How can an antibody grip a site that mixes arginines needing negative partners, amides needing hydrogen bonds, and exposed tryptophan, proline and valine needing nonpolar cover? That is the problem posed by a largely helical face of the Sporulation initiation factor Spo0A C-terminal domain-containing protein from Mediterraneibacter. All structures and binding changes here are computed, not measured in a laboratory.

Target: MKELDQLMRNVHFSKRYQGYRYLRRCIMLAAEDEERLTMLVKGIYWQVAEEYHQPPCVVERNIRTMRDRAWAKGGKEALEQLTGMSYPWPPSVGELIEIFLEQVKDDESDKSK

Starting antibody Fv: VH: DVQLQESGPSLVKPSQTLSLTCSVTGDSISSGSWSWIRKFPGNRLEYMGFVYDSDQLYYNPSLKSRISITRDTSKNQYYLDLNSVTTEDTATYYCANSSLDYWGQGTLVTVSA VL: DIVLTQSPATLSVTPGNSVSLSCRASQSVDSVLHWYQQKSHESPRLLIKYATTLLSGIPSRFSGSGSGTDFTLSINSVETEDFGMYFCQQALELPLTFGGGTKLEIK

Computed backbone of the complex, before any changes:
Amino acid sequence: MKELDQLMRNVHFSKRYQGYRYLRRCIMLAAEDEERLTMLVKGIYWQVAEEYHQPPCVVERNIRTMRDRAWAKGGKEALEQLTGMSYPWPPSVGELIEIFLEQVKDDESDKSK
Amino acid sequence: DVQLQESGPSLVKPSQTLSLTCSVTGDSISSGSWSWIRKFPGNRLEYMGFVYDSDQLYYNPSLKSRISITRDTSKNQYYLDLNSVTTEDTATYYCANSSLDYWGQGTLVTVSA
Amino acid sequence: DIVLTQSPATLSVTPGNSVSLSCRASQSVDSVLHWYQQKSHESPRLLIKYATTLLSGIPSRFSGSGSGTDFTLSINSVETEDFGMYFCQQALELPLTFGGGTKLEIK
Repeated sequence: MKELDQLMRNVHFSKRYQGYRYLRRCIMLAAEDEERLTMLVKGIYWQVAEEYHQPPCVVERNIRTMRDRAWAKGGKEALEQLTGMSYPWPPSVGELIEIFLEQVKDDESDKSK
Repeated sequence: DVQLQESGPSLVKPSQTLSLTCSVTGDSISSGSWSWIRKFPGNRLEYMGFVYDSDQLYYNPSLKSRISITRDTSKNQYYLDLNSVTTEDTATYYCANSSLDYWGQGTLVTVSA
Repeated sequence: DIVLTQSPATLSVTPGNSVSLSCRASQSVDSVLHWYQQKSHESPRLLIKYATTLLSGIPSRFSGSGSGTDFTLSINSVETEDFGMYFCQQALELPLTFGGGTKLEIK
């Protein structure tokens, strides 16, 4: 998990947005309990919502706001370079959690080798 | 101990702008998101939107072209502006934190010629 | 928008009896549904969050159940201070939406 902030910054996600700390926390929760990704996205948002005293929909909205700003400023190309995949539309918040979770796991696997 | 208090005119003429102030004590408004809700005659509640800052905000689409929610962190206040009001905007207006567990007392605004 | 439909619109009850108030969502809100009480000339008061979690300071005669689209607020042995309006509210999607309310009144 040491590189999560670096991965997020590489796709132009900015810490000035409330959505940054929300998304980072969602990814950390998913990494600690992989079964959360098989749950409805609401379970992850409920936990983060409680920790930050926000409604779950506000948590999701703030993450989307950050995503959309990053997308307009080169985040699409950076994310495509990071994953090797094409994104004709910005990924959903749930997809972002999965994408960054996979990138964090790949980094941990590389270190294990 | 968070307290919220609405202030502003109790009577507004049609076509004018309804402007309300929420004064917050016991917490800094820069630490969270802050909402406006209204209750129509007949007990129907409508969520109007929230503000964190000028980039991180939300307006209910039913009001989007008429509503503005802004803040002044130096006064620890946030504001509602609702343009082009009609008699259908007559309601009790509440300010609240984004999780809606702290509410102001509400202020009745009547829109009448 | 997610529409919340509360029933009945008015519920008349003798103090000491138990009641159940219904809230039905137009689509699943999973368990992200909250219950409020509003008495005359007061602000809404949060009673239950996430369908079942009773807030601190709320009497234990209040309870909530349900998930998905069907939710119930139950009051065991209604007391005179319980009369008023009850609203459900979902926080899964923006805009936040409220039910039309159930008025609990003395029979």

Antibody residues are marked HC (heavy chain) or LC (light chain), and unmarked residues belong to the target. Numbering is sequential along each chain. The parent is the best design so far.

## Serine at LC 94

LC Leu94, in CDR-L3, rests against the target's Cys57 and Arg61. Is serine in place of LC Leu94 an upgrade?

No, it is a predicted downgrade, and leucine stays. The variant has no reliable modelled placement, but serine is probably too short and polar to replace leucine's packing.

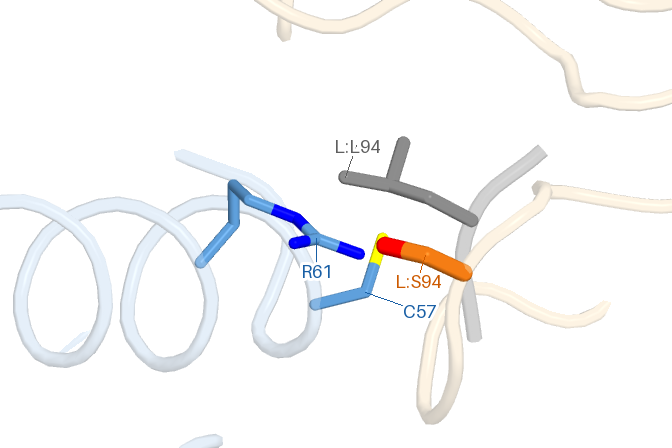
Serine in place of LC Leu94 near Cys57 and Arg61, with the old side chain gray, the new one orange and target residues blue. Dashes in these pictures mark polar contacts in a single prediction; the text counts only contacts that most of the models share.

## Glutamate at LC 91

LC Ala91, in CDR-L3, hydrogen-bonds with Cys57, backbone to backbone. Is there any binding penalty from glutamate in its place?

Yes, a large predicted penalty, so alanine stays. The resulting arrangement is uncertain, though such close backbones may leave little room for a long, charged side chain.

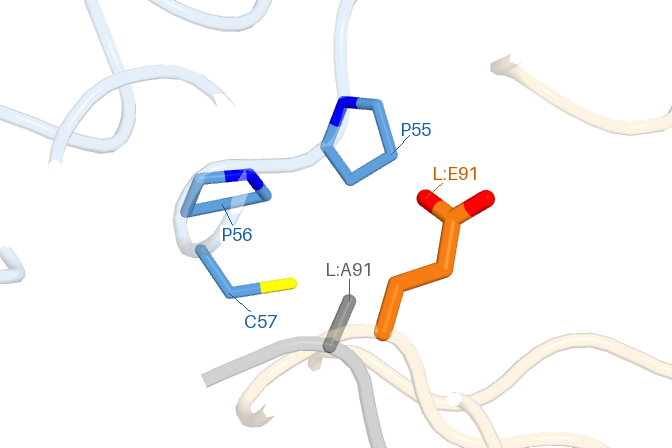
Glutamate in place of LC Ala91, with Pro55, Pro56 and Cys57.

## Methionine at HC 99, glycine at LC 91

HC Ser99, in CDR-H3, grazes His53 and Pro55, while LC Ala91 bonds to Cys57. Is the interaction likely to be reinforced by methionine in place of HC Ser99 and glycine in place of LC Ala91?

No, it is predicted to stay much as it is, and the parent stands. Methionine lies against His53, Gln54 and Pro55, while glycine loses the backbone bond. A gain and a loss may cancel.

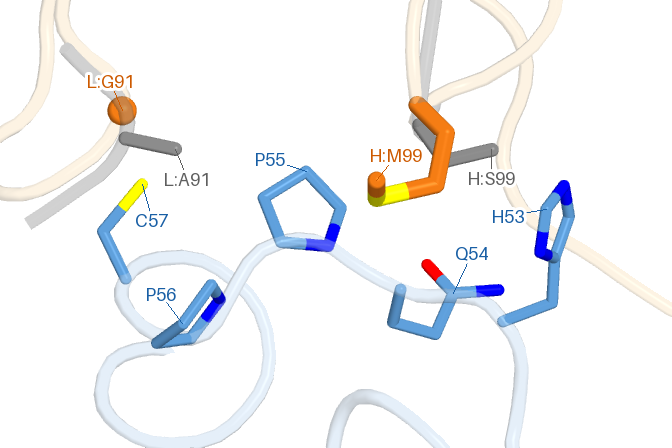
Methionine at HC 99 and glycine at LC 91, with His53 through Cys57.

## Phenylalanine at HC 56

HC Gln56, in CDR-H2, leans on Tyr17 and hydrogen-bonds to the Gln18 backbone. Does the variant with phenylalanine in its place retain less affinity than the parent?

Yes, it is predicted to retain far less and is dropped. No dependable pose emerges, but a bulky ring unable to make glutamine's hydrogen bond is a plausible cause.

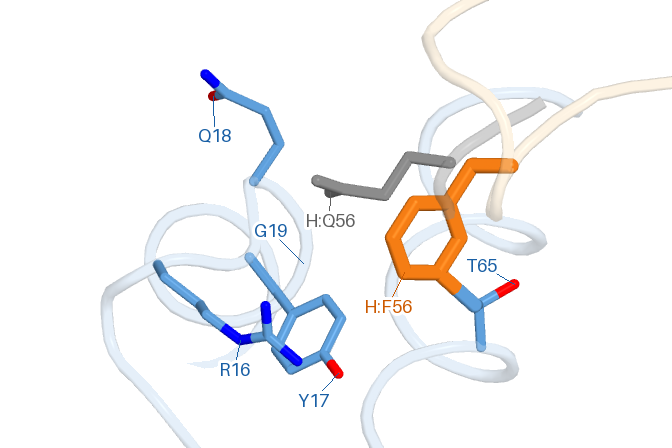
Phenylalanine in place of HC Gln56, with Arg16, Tyr17 and Gln18.

## Alanine at HC 99

HC Ser99 only brushes His53 and Pro55. Is the variant with alanine in its place predicted to bind more strongly?

Yes, it appears to, and it becomes the parent. Alanine settles against His53, and HC Asp55 gains a hydrogen bond to Tyr17. A methyl group may suit this spot better than a hydroxyl lacking a target partner.

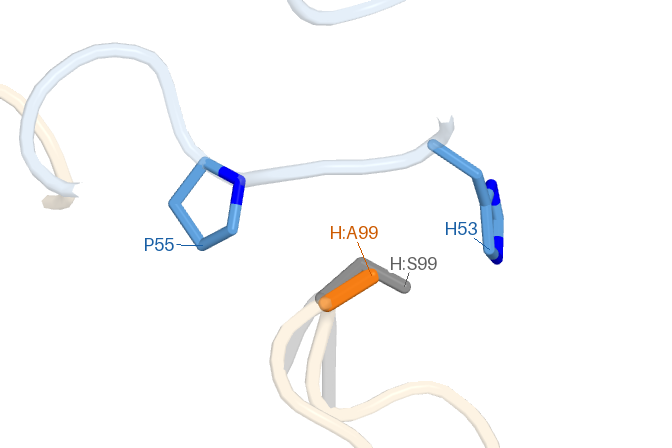
Alanine in place of HC Ser99, with His53 and Pro55.

## Glutamate at HC 56

HC Gln56 now bonds to the Arg16 and Gln18 backbones and touches Tyr17. Is glutamate in its place an upgrade?

No, a computed downgrade, so glutamine stays. Glutamate contacts Tyr17 and keeps the Gln18 bond but loses the Arg16 bond, perhaps because a carboxylate cannot donate hydrogen bonds as an amide can. HC Asp55 also loses its bond to Tyr17.

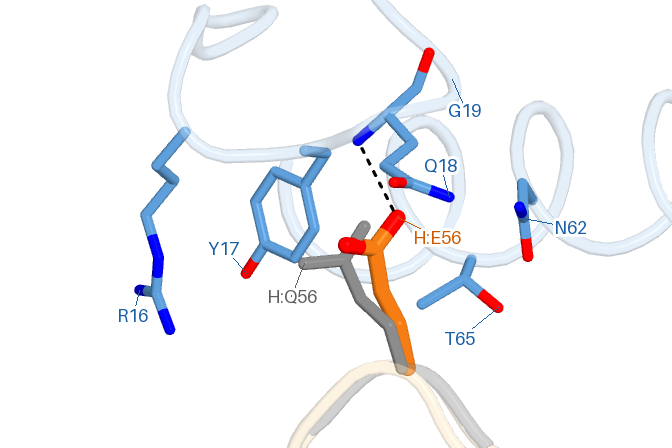
Glutamate in place of HC Gln56, with Arg16, Tyr17 and Gln18.

## Threonine at HC 55

HC Asp55, in CDR-H2, forms salt bridges with Arg16 and Arg69 and hydrogen-bonds to Tyr17. Is there any binding penalty from threonine in its place?

Yes, a penalty is predicted, and aspartate stays. Threonine merely skims Thr65 and Arg69, suggesting that this arginine-rich patch needs a negative partner.

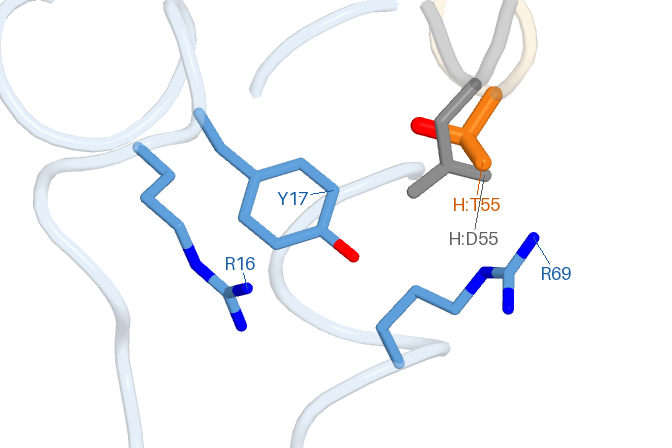
Threonine in place of HC Asp55, with Arg16, Tyr17 and Arg69.

## Glycine at HC 33, aspartate at LC 92

HC Ser33, in CDR-H1, scarcely reaches Gln54, and LC Leu92, in CDR-L3, grazes Lys42, Trp46 and Cys57. Is the interaction likely to be reinforced by glycine in place of HC Ser33 and aspartate in place of LC Leu92?

No, it is predicted to be undermined, and neither is kept. Both new residues make only marginal contact. The LC gains packing elsewhere, but HC Asp55 loses its Tyr17 and Arg69 bonds, which may matter more. Neither substitution can be blamed alone.

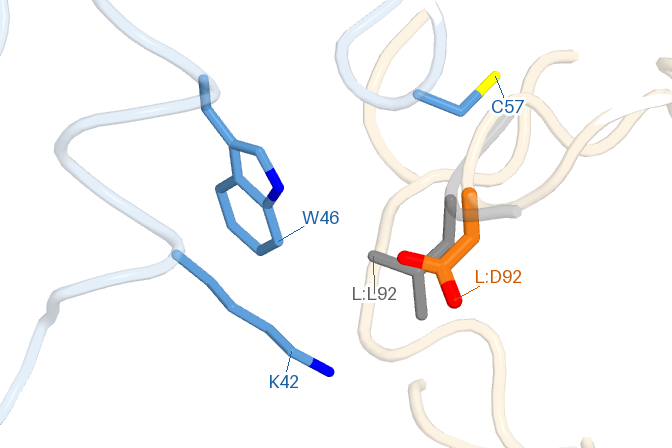
Aspartate in place of LC Leu92, with Lys42, Trp46 and Cys57.

## Glutamine at HC 99

HC Ala99 sits against His53. Does the variant with glutamine in its place retain less affinity than the parent?

Yes, far less in the prediction, so alanine stays. Glutamine keeps the His53 contact and bonds to the Gln54 backbone, but the bond between LC Ala91 and Cys57 disappears, among other contacts. Accommodating this longer polar side chain may shift the interface.

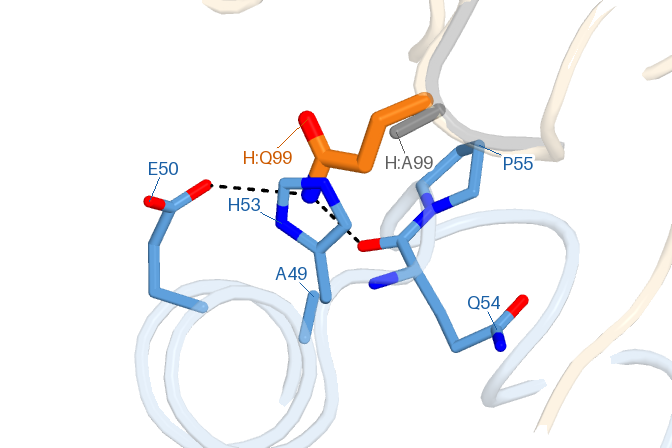
Glutamine in place of HC Ala99, with His53, Gln54 and Pro55.

## Isoleucine at HC 99, valine at LC 94

HC Ala99 meets His53, and LC Leu94 covers Cys57 and Arg61. Is the variant with isoleucine in place of HC Ala99 and valine in place of LC Leu94 predicted to bind more strongly?

No, its modelled binding is much weaker, and it is dropped. Isoleucine trades His53 for Gln54 and Pro55, and valine reaches only Cys57. HC Phe50 and HC Leu57 also lose their hold on Arg61. Releasing that arginine is probably costly, whichever substitution causes it.

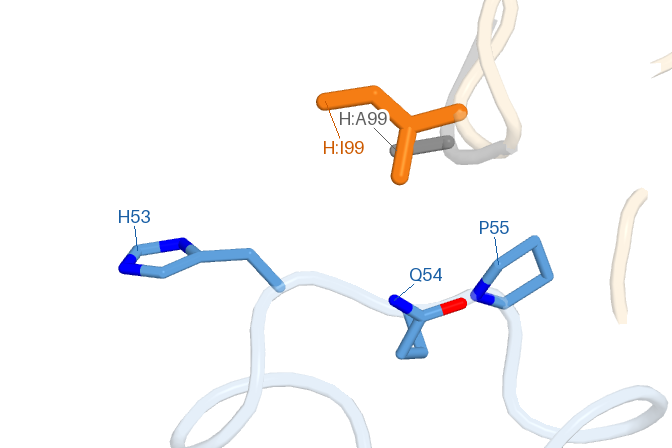
Isoleucine in place of HC Ala99, with His53, Gln54 and Pro55.

## Histidine at HC 33

HC Ser33 makes only glancing contact with Gln54. Is histidine in its place an upgrade?

Yes, a predicted upgrade, and it is carried forward. Histidine nestles among Gln18, Gln54, Val58 and Asn62, hydrogen-bonding to Gln54 and Asn62. Its polar ring seems to fill an amide-lined gap, outweighing contacts lost elsewhere with Tyr17 and Trp46.

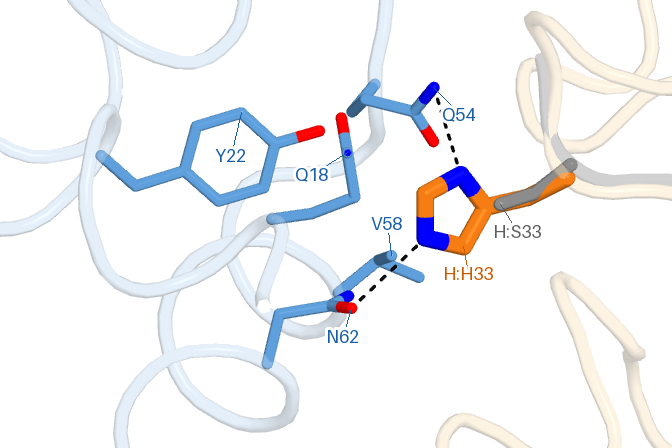
Histidine in place of HC Ser33, with Gln18, Gln54, Val58 and Asn62.

## Phenylalanine at HC 58

HC Tyr58, in CDR-H2, lies against Arg61. Is there any binding penalty from phenylalanine in its place?

None is predicted, and no bonus either, so tyrosine stays. Phenylalanine also rests on Arg61, suggesting that the hydroxyl contributes little.

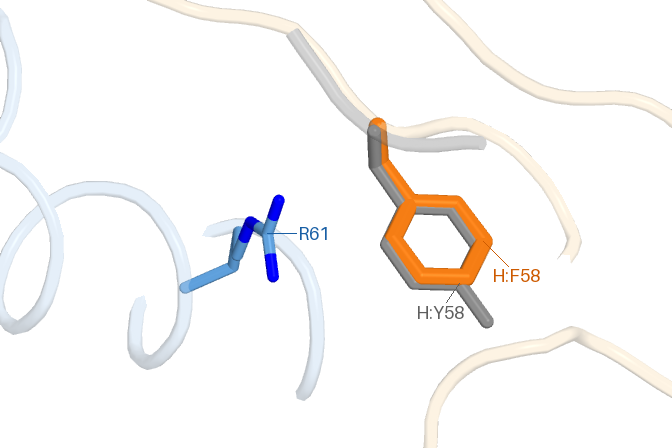
Phenylalanine in place of HC Tyr58, with Arg61.

## Leucine at HC 50, glutamate at HC 98

HC Phe50, in CDR-H2, covers Val58 and Arg61, while HC Ser98, in CDR-H3, hydrogen-bonds to Gln54. Is the interaction likely to be reinforced by leucine in place of HC Phe50 and glutamate in place of HC Ser98?

No, it is predicted to be severely undermined, and the parent stands. The variant cannot be placed reliably. Lost aromatic packing, a crowded new charge or both could be responsible.

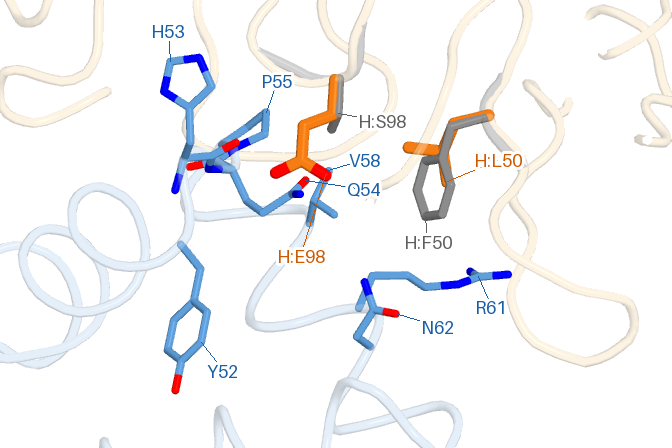
Leucine at HC 50 and glutamate at HC 98, laid onto the parent's pose, with Gln54, Val58 and Arg61.

## Glutamate at HC 55, phenylalanine at LC 31

HC Asp55 now only brushes Arg16, Tyr17 and Thr65, while LC Ser31, in CDR-L1, touches Trp46. Does the variant with glutamate in place of HC Asp55 and phenylalanine in place of LC Ser31 retain less affinity than the parent?

No, it is predicted to hold more, and both substitutions are kept. Glutamate forms salt bridges with Arg16 and Arg69 and hydrogen-bonds to Tyr17. Phenylalanine spans Lys42 and Trp46. The acid's longer reach and the ring's broader surface may both help, but their effects cannot be separated.

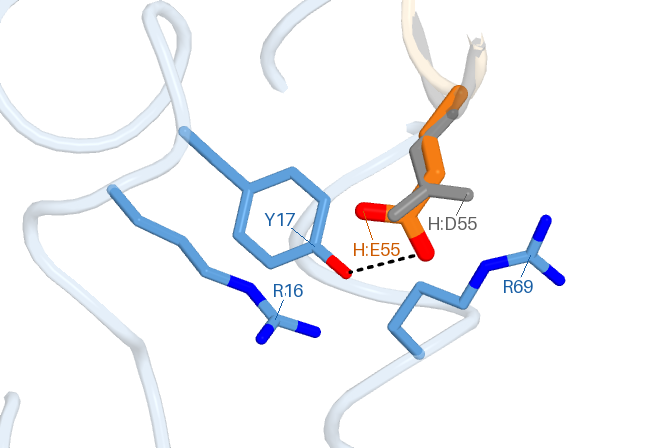
Glutamate in place of HC Asp55, with Arg16, Tyr17 and Arg69.

## Glutamate at HC 56, beside HC Glu55

HC Gln56 still touches Tyr17 and bonds to the Gln18 backbone. Is the variant with glutamate in its place predicted to bind more strongly than this new parent?

No, its computed binding is weaker, so glutamine stays. Glutamate keeps those contacts, and HC Asp53 gains a salt bridge with Arg16, while packing on Val58 and Tyr17 is lost elsewhere. These mixed changes do not clearly explain the decline.

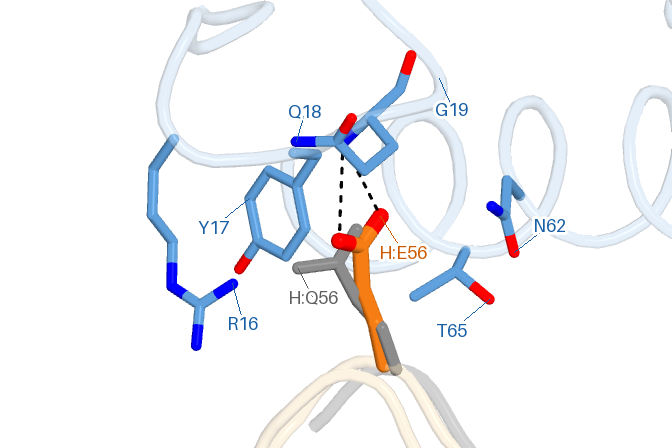
Glutamate in place of HC Gln56, with Arg16, Tyr17 and Gln18.

## Valine at HC 58

HC Tyr58 rests on Arg61. Is valine in its place an upgrade?

No, a steep predicted downgrade, and tyrosine stays. Valine still touches Arg61, but neighboring HC Leu57 loses its backbone hydrogen bond to that arginine. A flat ring may position Arg61 as a short, branched side chain cannot.

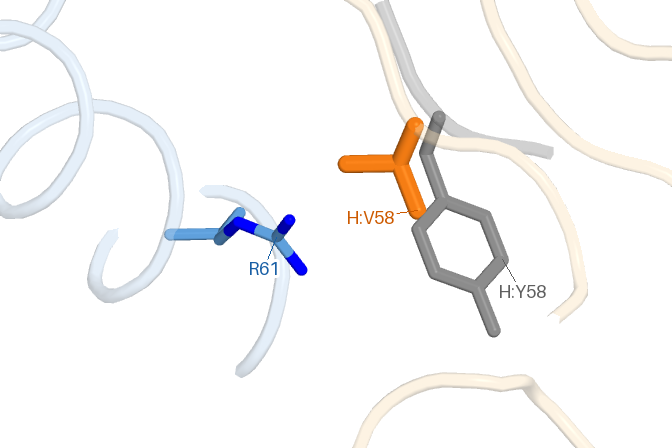
Valine in place of HC Tyr58, with Arg61.

## What does this target want from a binder?

The best design carries HC His33, HC Glu55, HC Ala99 and LC Phe31, and is predicted to bind far better than the starting antibody, with a confidently modelled interface.

Final design: VH: DVQLQESGPSLVKPSQTLSLTCSVTGDSISSGHWSWIRKFPGNRLEYMGFVYDSEQLYYNPSLKSRISITRDTSKNQYYLDLNSVTTEDTATYYCANSALDYWGQGTLVTVSA VL: DIVLTQSPATLSVTPGNSVSLSCRASQSVDFVLHWYQQKSHESPRLLIKYATTLLSGIPSRFSGSGSGTDFTLSINSVETEDFGMYFCQQALELPLTFGGGTKLEIK

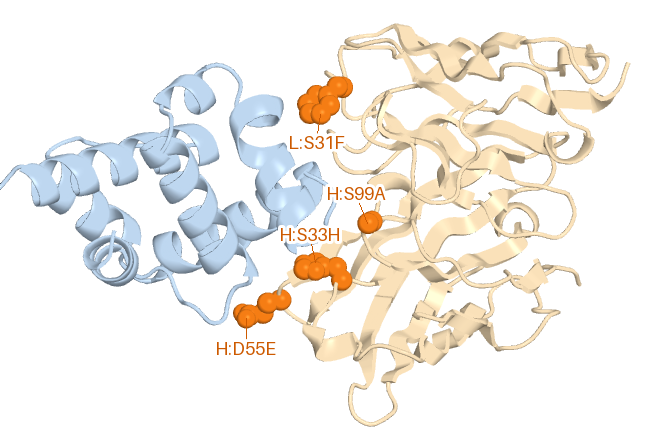
The final complex, with the target pale blue, the antibody pale orange and substituted side chains as orange spheres.

On the polar side, the predictions favor histidine at HC 33 between Gln54 and Asn62, an acid at HC 55 facing Arg16 and Arg69, and a neutral amide at HC 56 beside the Gln18 backbone. Around Arg61, they favor an aromatic ring at HC 58, leucine at LC 94 and an intact backbone bond from HC Leu57. Alanine suits both HC 99 and LC 91. HC Phe50, HC Ser98 and LC Phe31 also contact the target, though their individual worth is untested.

The predictions argue against removing the charge at HC 55, placing glutamate at HC 56 or LC 91, and shrinking HC 58 or LC 94. They also disfavor phenylalanine at HC 56 and glutamine at HC 99, where a new local bond comes with losses across the interface.